User: The target is a DUF5017 domain-containing protein from Sphingobacteriaceae.

Target sequence: MKKIVYILSLCYILVACEKRENLPVSLSVSTEKANYKVGDTVRFTLSGNPDQLVFWSGEESHRYIYRDRTRAESEVIQLSFATNRRYGADAQQPGSLRLLATQNFNAVYDATGIKPSDWVDITSAFTLSPIQSNDATYAPSGTVNILALQQTGLTVDVQKPIYFAFKYTGVTGSTQPRWWINAFNINTITSDGQVLAVSGIKEAGWKFVKVLPSSQVTWIFGTDNILKYAGGAAAVGSNQVWAVTAGLNLTSVSPDTGVPLKNMATRMDTYSHVYTKPGKYTVTFVAANANIYGQDQVTKDVTINVAE

Starting minibinder: MSKKERRKKRRKKIKELRFMIKDIRELIKEAKASGNPENPEQLKYLQKVLKIDEAELRAAEEEERRDS

Computed backbone of the complex, before any changes:
């Protein structure tokens, strides 16, 4: 130890002659116990006061080992959405909203590029909203594994982009329905049960295509992240307009994330977290002191058990 | 169909048209607020439908007044 200290002191002297040296990063992390119950406050005692500190709880989507994972394959890829329908009677306006999917699309988003016979109608696997009297009640679609939709005629190759479309159809002569869609979620389920986001409604890249060119109405996707179609009264012409996604990569997932806790302006001696599910968690704290040329970094793991 | 049944259906239609027109007006506001470069085209279509729906409401309201 004393000989190592002299060698390190000499290295510091040599570095100081050239430029400012990096400050060493140190961190220690402890808890009062290793075993907790759901709802307990887990208090972490911290030392070292690093410039930056990032917390990884070890919960789903917050595992440090998955911080760089951008791809995953699984046998379960789930789609869910939610709809609110108003106006129009089904007898006069049948099939006013359908959900379609294809992997046979050249991404030409107009009436010449969309060939309806290339798209599979998967609506029957889901639940759509009944006629509602208000804007607040959304009907959940159900959660459906899109790899298990062979009965609809859909066979999915996970190595190819997939496209989804909400097809609105309205017929002149009677009140045309209104459809709001406030959710659209695609998740992959890993072999260890982790749920990873593939796409959400905002990320789906919606483009609106008048498949019937004489359509007088189209979809709106605004800052509230709701897809909206209002077909109008009986005198409005017939409509067929598709809300079509970008090509979605089913193996592309977001990396797990940590929670930044502090920067240089703060001192943090403790941090507390509450676990809402039982499990064994690998908690990771990442401490860093950064400069222009790199980052001195220390990681510290603490294992805790949370019981029901 | 009786006169009473016709009036009831017309009053229900008037109420529904008023809700539908509110919906379209809110969509026009949303399209203007978003700053999306496609919004002038979407606004043009929404304004056409609003005009159609308002005309249908006016016709239904005039018929209601004549039956009063």
């Amino acid at each position: 130890m004393k000989k190592i200290v002299y060698i390190l002191s000499l290295c510091y002297i040599l570095v100081a002659c050239e430029k400012r040296e990096n400050l060493p990063v140190s961190l220690s992390v402890s808890t009062e116990k290793a075993n907790y119950k759901v709802g307990d406050t887990v208090r972490f005692t911290l030392s070292g006061n690093p410039d930056q500190l990032v917390f990884w709880s070890g919960e789903e989507s917050h595992r440090y080992i998955y911080r760089d994972r951008t791809r995953a394959e699984s046998e379960v890829i789930q789609l869910s959405f939610a709809t609110n329908r108003r106006y129009g009677a089904d007898a006069q306006q049948p099939g006013s909203l359908r959900l379609l999917a294809t992997q046979n699309f050249n991404a030409v988003y107009d009436a010449t590029g969309i060939k309806p016979s290339d798209w599979v109608d998967i609506t029957s696997a889901f639940t759509l909203s009944p006629i509602q009297s208000n804007d607040a009640t959304y009907a959940p679609s159900g959660t459906v594994n899109i790899l298990a939709l062979q009965q609809t005629g859909l066979t999915v190759d996970v190595q190819k982009p997939i496209y989804f479309a909400f097809k609105y159809t309205g017929v002149t002569g009677s009140t045309q329905p209104r459809w709001w869609i406030n959710a659209f979620n695609i998740n992959t389920i890993t072999s260890d049960g982790q749920v990873l986001a593939v796409s959400g409604i905002k990320e789906a890249g919606w483009k609106f295509v008048k498949v019937l060119p004489s359509s007088q109405v189209t979809w709106i996707f605004g800052t509230d992240n709701i897809l909206k179609y209002a077909g109008g009264a009986a005198a409005v012409g017939s409509n067929q307009v598709w809300a079509v996604t970008a090509g979605l990569n089913l193996t592309s997932v977001s990396p797990d994330t940590g929670v930044p806790l502090k920067n240089m302006a703060t001192r943090m001696d403790t941090y507390s977290h509450v676990y809402t599910k039982p499990g064994k968690y690998t908690v990771t704290f990442v401490a860093a002191n950064a400069n222009i040329y790199g980052q001195d970094q220390v990681t510290k793991d603490v294992t805790i058990n949370v019981a029901e | 169909m009786s006169k009473k049944e016709r009036r009831k259906k017309r009053r229900k239609k008037i109420k529904e048209l008023r809700f539908m027109i509110k919906d379209i007006r809110e969509l026009i506001k949303e399209a203007k607020a978003s700053g999306n470069p496609e919004n002038p085209e979407q606004l043009k279509y929404l304004q056409k439908v609003l005009k159609i729906d308002e005309a249908e409401l006016r016709a239904a309201e005039e018929e209601e007044r004549r039956d009063s």

Model: Nothing here comes from an assay; all structures and binding effects are model predictions.

User: The first step is E16T with M20L, in helix 1. Binder Glu16 rests on target Tyr87, and binder Met20 on target Tyr87, Thr175, Gly232 and Ala233. Is the pair affinity-enhancing, affinity-reducing or affinity-neutral?

Model: Strongly affinity-reducing, as predicted, so the start remains the running best. No reliable bound arrangement emerges. Packing around target Tyr87 may suffer, but neither replacement can be singled out.

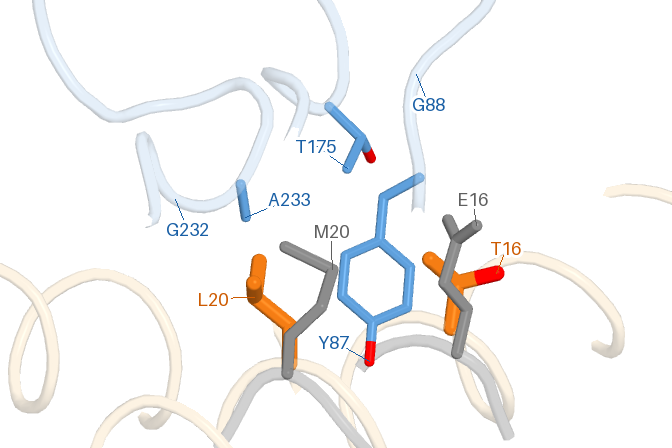
M20L and E16T near target Tyr87, Thr175 and Gly232, with old side chains gray, new ones orange and target residues blue. Only one of the repeated predictions is pictured each time, with dashes for its possible hydrogen bonds; the text goes by what most predictions agree on, which may be fewer bonds.

User: Binder Glu26, in helix 1, has no lasting contact; Leu46, in helix 2, meets target Ile220. Do E26L and L46F impair binding?

Model: No, predicted binding improves, and both carry forward. Binder Leu26 grazes target Lys228, while binder Phe46 covers target Val217, Thr218 and Ile220. The larger ring plausibly buries more of this largely nonpolar patch, though either replacement could contribute.

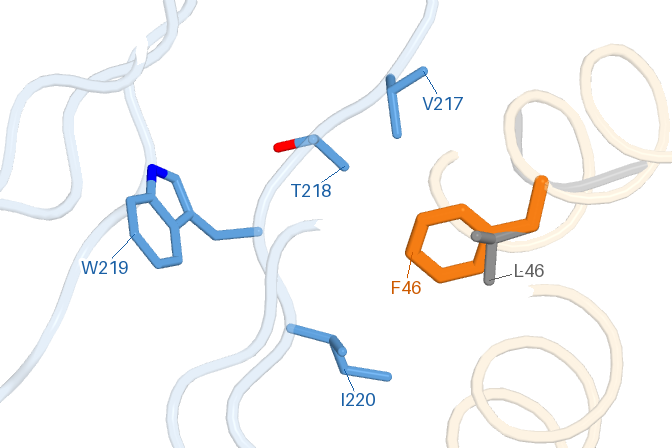
L46F beside target Val217, Thr218 and Ile220.

User: Binder Glu16 meets target Tyr87, binder Leu26 grazes target Lys228, and binder Val49, in helix 2, lies against target Val217 and Val236. Does binding get worse or better with E16S, L26A and V49S?

Model: Much worse, the model predicts, with no dependable placement. All three side chains shrink, and polar serine probably suits the two valines poorly.

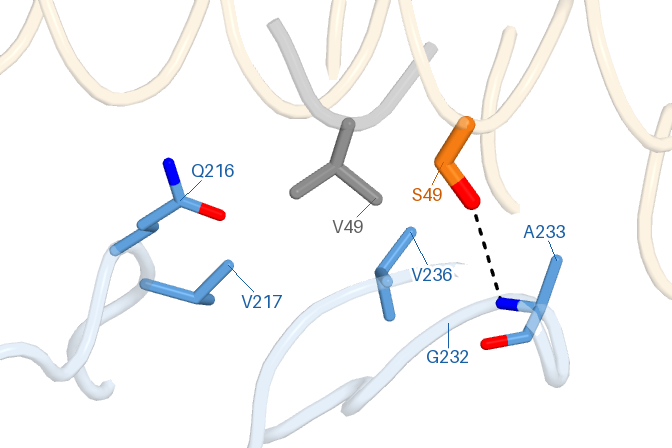
V49S beside target Val217 and Val236.

User: Binder Glu30 hydrogen-bonds to target Thr223's backbone, near target Asp224. Binder Phe46 covers its patch, and binder Glu56 bonds to the backbone of target Ala234 and Ala235. Categorise E30R, F46H and E56R.

Model: Sharply affinity-reducing in the model, which cannot settle on a complex. Reversing two charges and making the ring more polar may disrupt both hydrogen bonding and packing.

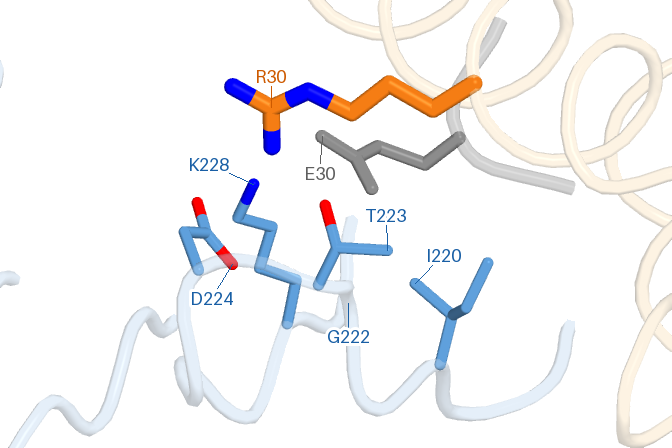
E30R, laid onto the earlier design's pose, near target Thr223, Asp224 and Lys228.

User: Binder loop residue Ser34 has no stable contact. Binder Tyr45, in helix 2, hydrogen-bonds to target Lys210 and leans on it and target Gln216. Do S34K and Y45E impair binding?

Model: No, modelled binding improves, making this the running best. Binder Lys34 reaches target Ile220, and binder Glu45 touches target Gln216. Lysine's long chain may add packing, and glutamate may complement the nearby target lysine.

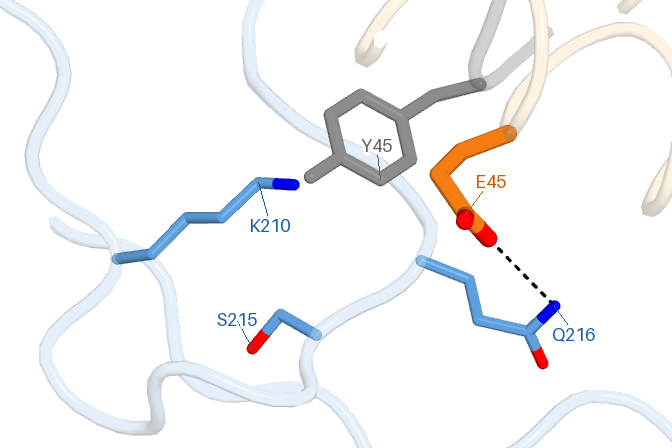
Y45E beside target Lys210 and Gln216.

User: Binder Phe19, in helix 1, rests on target Tyr87; binder Pro37 (loop) and Glu41 (helix 2) lack persistent contacts. Is binding worse or better with F19G, P37K and E41Q?

Model: Better, by prediction, and all three are kept. Binder Gly19 only brushes target Tyr87, and the other two remain unengaged. Binder Leu27 gains contact with target Trp180, while binder Asp23 loses its hydrogen bond to target Tyr87. These contacts don't clearly explain the gain.

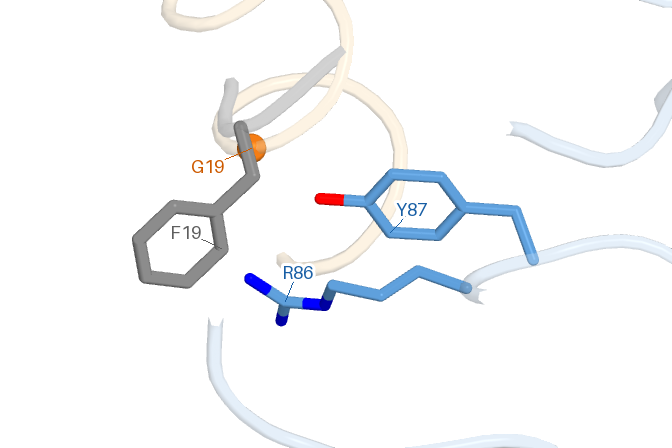
F19G beside target Arg86 and Tyr87.

User: In helix 1, binder Lys4 has no regular partner. Binder Asp23 salt-bridges target Arg178 and nestles against it and target Trp180, near target Asp135. Categorise K4A with D23E.

Model: Affinity-reducing, as modelled. Binder Glu23 bridges target Arg86 and Arg178, but the binder shifts and its Leu27 leaves target Ile220 and Lys228. The extra salt bridge may not repay the lost packing.

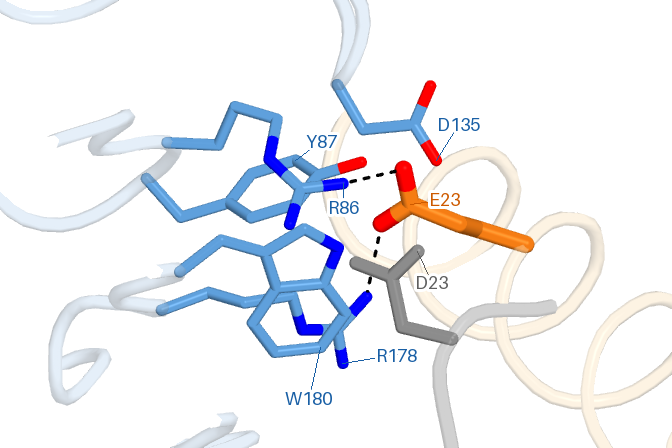
D23E beside target Arg86, Arg178 and Trp180.

User: Binder Asp23 pairs with target Arg178, and binder Glu30 now with target Lys228. Do D23E and E30D impair binding?

Model: Yes, predicted binding is severely impaired. Binder Glu23 reaches both arginines and target Tyr87, but binder Asp30 holds no contact, probably being too short. Binder Leu27 also loses target Lys228, and binder Lys34 its hydrogen bond to target Phe221's backbone.

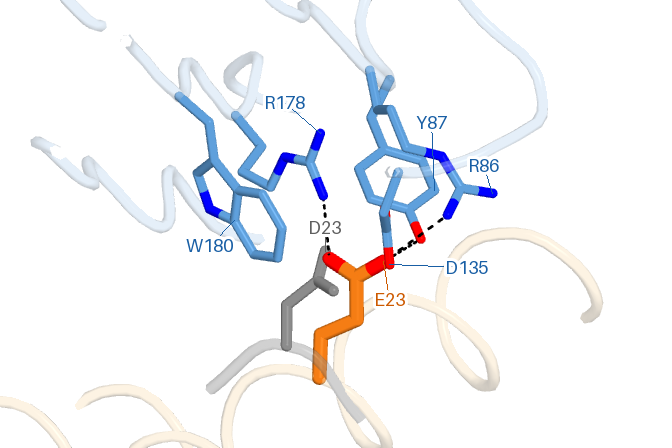
D23E among target Arg86, Tyr87 and Arg178.

User: With binder Asp23 at target Arg178, and binder Phe46 on target Val217 and Ile220, do D23E and F46L make binding worse or better?

Model: Worse, the model expects. Binder Glu23 again bridges both arginines, but binder Leu46 keeps only target Ile220, and binder Leu27 loses target Trp180 and Lys228. Thinner packing may be responsible.

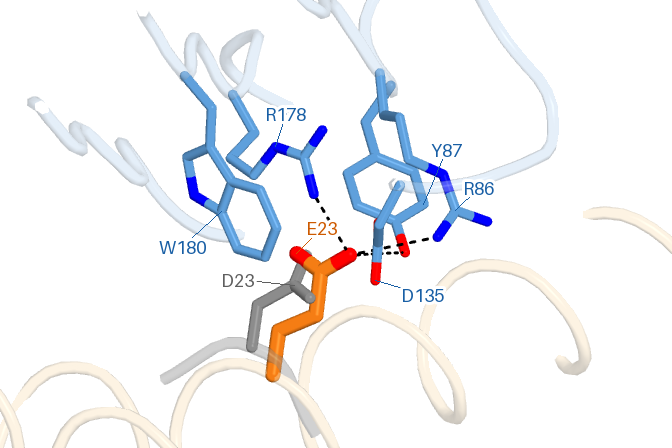
D23E near target Arg86, Asp135 and Arg178.

User: Binder Asp23 and Glu30 hold their salt bridges, and Asp53, in helix 2, hydrogen-bonds to target Ala233's backbone. Categorise D23E, E30D and D53N.

Model: Computed to be affinity-reducing. Binder Glu23 retains target Arg178 and Trp180, binder Asp30 merely skims target Ile220, and binder Asn53 preserves the backbone bond. The setback is smaller than with D23E and E30D alone, so asparagine may soften it.

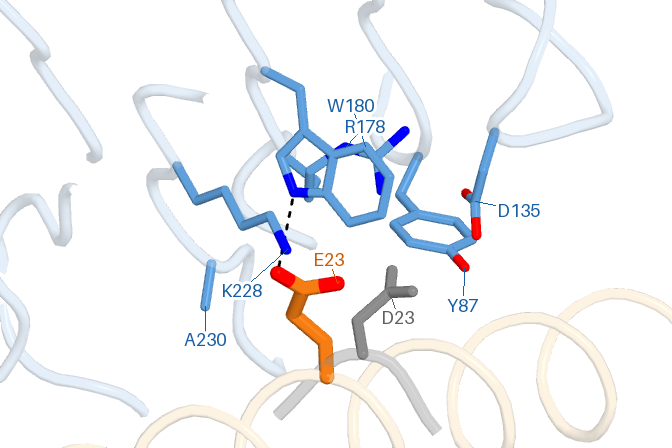
D23E beside target Arg178 and Trp180.

User: Binder Met20 lies among target Tyr87, Thr175, Gly232 and Ala233; binder Leu27 spans target Trp180, Ile220 and Lys228. Do M20E and L27V impair binding?

Model: Yes, heavily, according to the prediction. Binder Glu20 bonds to target Gly232's backbone but loses target Thr175 and Ala233; binder Val27 reaches only target Ile220. Burying a charge and shortening a nonpolar side chain could both be costly.

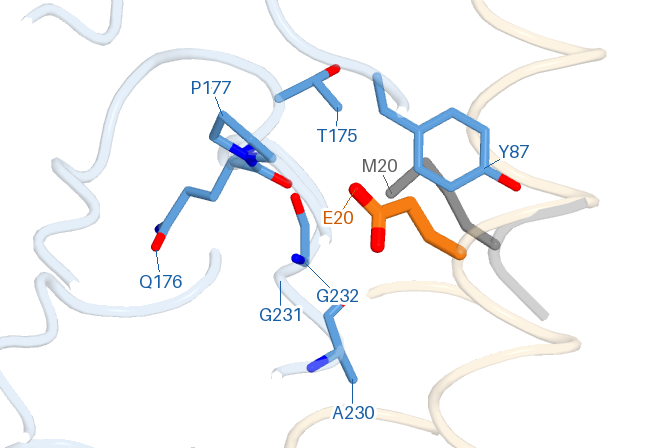
M20E beside target Tyr87, Thr175 and Gly232.

User: In helix 2, binder Gln42 touches target Thr218 and Ile220, and binder Glu56 touches target Ala233. They hydrogen-bond to the target backbone at Trp219 and Ala234, respectively. Is binding worse or better with Q42I and E56D?

Model: Predicted to be worse. Binder Ile42 retains only target Thr218, and binder Asp56 scarcely reaches target Ala233. Both backbone bonds vanish, a likely cause: isoleucine's side chain cannot hydrogen-bond, and aspartate is shorter.

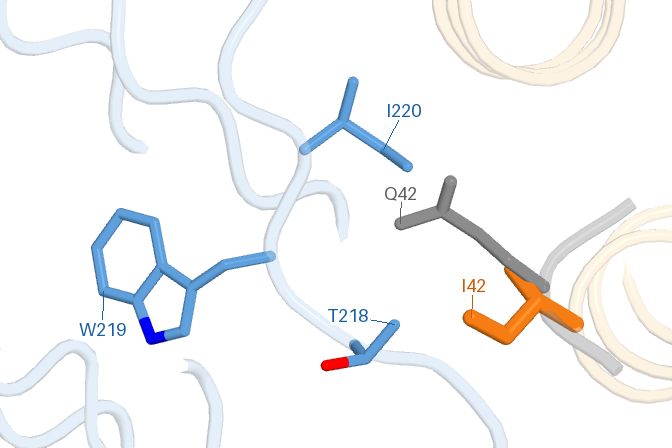
Q42I beside target Thr218, Trp219 and Ile220.

User: Binder Met20 sits by target Tyr87, and binder Phe46 spans target Val217 and Ile220. Do M20Q and F46L impair binding?

Model: Yes, modelled binding is impaired. Binder Gln20 bonds to the backbone of target Gln176 and Gly232 but loses target Thr175 and Ala233, while binder Leu46 loses target Val217. New polar bonds apparently don't offset the lost packing.

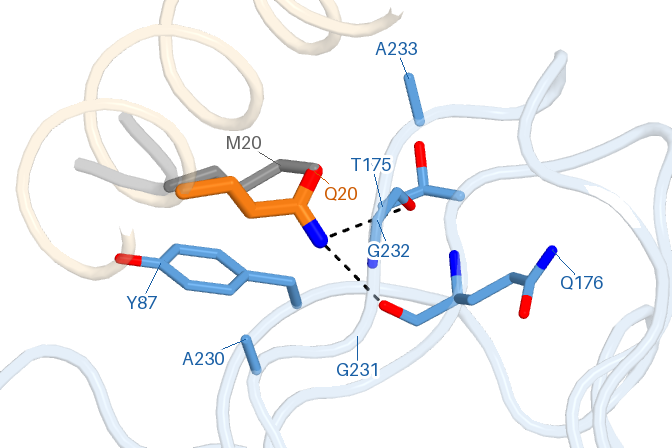
M20Q beside target Tyr87, Gln176 and Gly232.

User: Binder Ala31, in helix 1, grazes target Ile220; binder Glu45 now salt-bridges target Lys210. Categorise A31S with E45Y.

Model: Affinity-reducing, by prediction. Binder Ser31 keeps the light touch, binder Tyr45 hydrogen-bonds to and leans on the lysine, and binder Leu27 loses target Trp180. The lysine may prefer a charged partner.

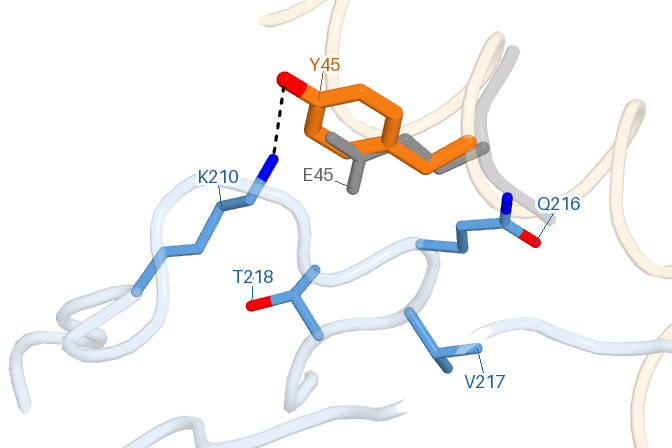
E45Y beside target Lys210 and Gln216.

User: Binder Glu16 meets target Tyr87; binder Phe46 and Val49 share target Val217 and reach target Ile220 and Val236, respectively. Is binding worse or better with E16D, F46L and V49L?

Model: Most likely neither: predicted binding is about level, and the running best stays. Binder Asp16 and Leu49 keep their partners, while binder Leu46 loses target Val217 and packing at target Trp180 thins. The bulkier binder Leu49 might compensate.

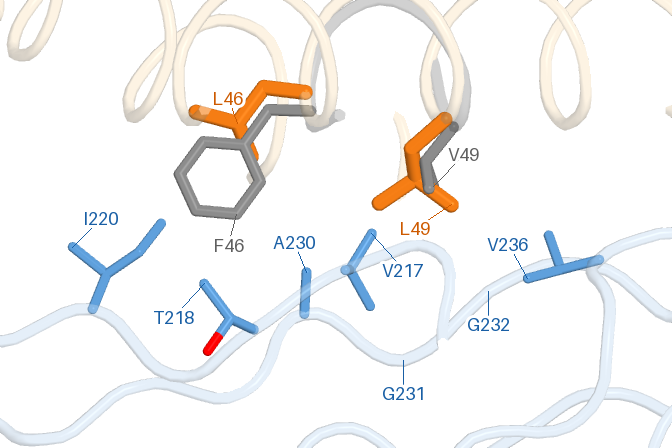
V49L and F46L near target Val217, Ile220 and Val236.

User: Binder Leu17, in helix 1, brushes target Ala233, whose backbone bonds to binder Asp53; binder Glu45 pairs with target Lys210. Do L17I, E45S and D53V impair binding?

Model: Yes, binding is expected to weaken. Binder Ile17 still brushes the alanine, binder Val53 presses against it without the hydrogen bond, and binder Ser45 trades the salt bridge for a hydrogen bond. Those losses, and lost packing at target Trp180, may outweigh contacts gained elsewhere.

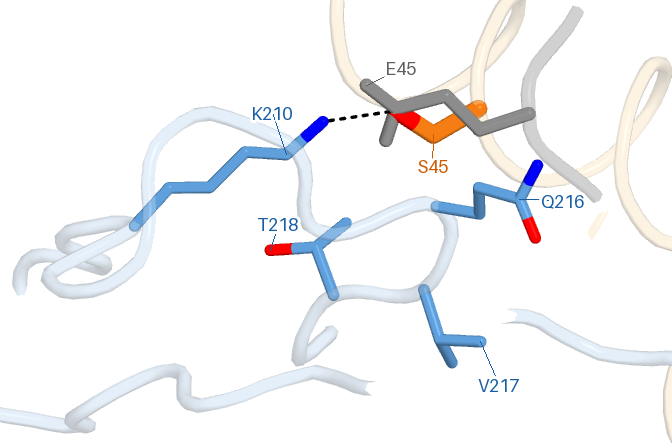
E45S beside target Lys210 and Gln216.

User: Which design is best overall?

Model: The one carrying F19G, E26L, S34K, P37K, E41Q, Y45E and L46F. It is predicted to bind far better than the start, with a confidently modelled interface.

Final sequence: MSKKERRKKRRKKIKELRGMIKDIRLLIKEAKAKGNKENPQQLKEFQKVLKIDEAELRAAEEEERRDS

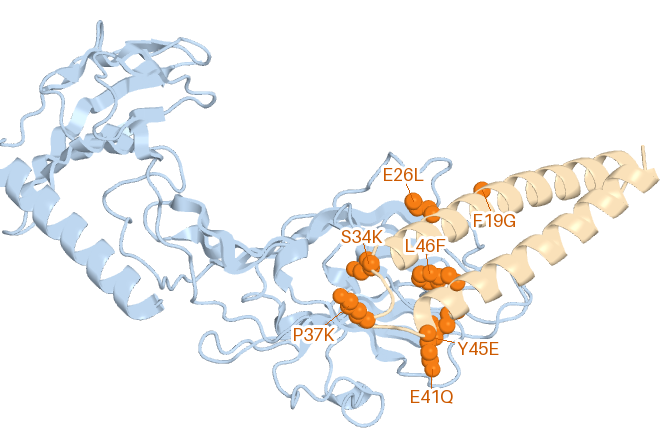
The final complex, with the target pale blue, the binder pale orange and side chains that differ from the start as orange spheres.

User: What does this target want from a binder?

Model: Replacements come in groups, so individual preferences are inferences. The predictions favor nonpolar packing from both helices: binder Met20 by target Tyr87, binder Leu27 across target Trp180 and Ile220, and binder Phe46 and Val49 around target Val217. Leucines at both 46 and 49 appear tolerable.

Around that core, they favor acids of suitable length: binder Asp23, Glu30 and Glu45, facing target Arg178, Lys228 and Lys210, respectively. Binder Lys34, Gln42, Asp53 and Glu56 supply polar groups that reach the target backbone.

They disfavor variants that put polar side chains in the core, lengthen binder Asp23, shorten binder Glu30 or give up backbone hydrogen bonds at binder positions 42, 53 and 56. An added polar contact seems a poor trade when it costs nonpolar packing.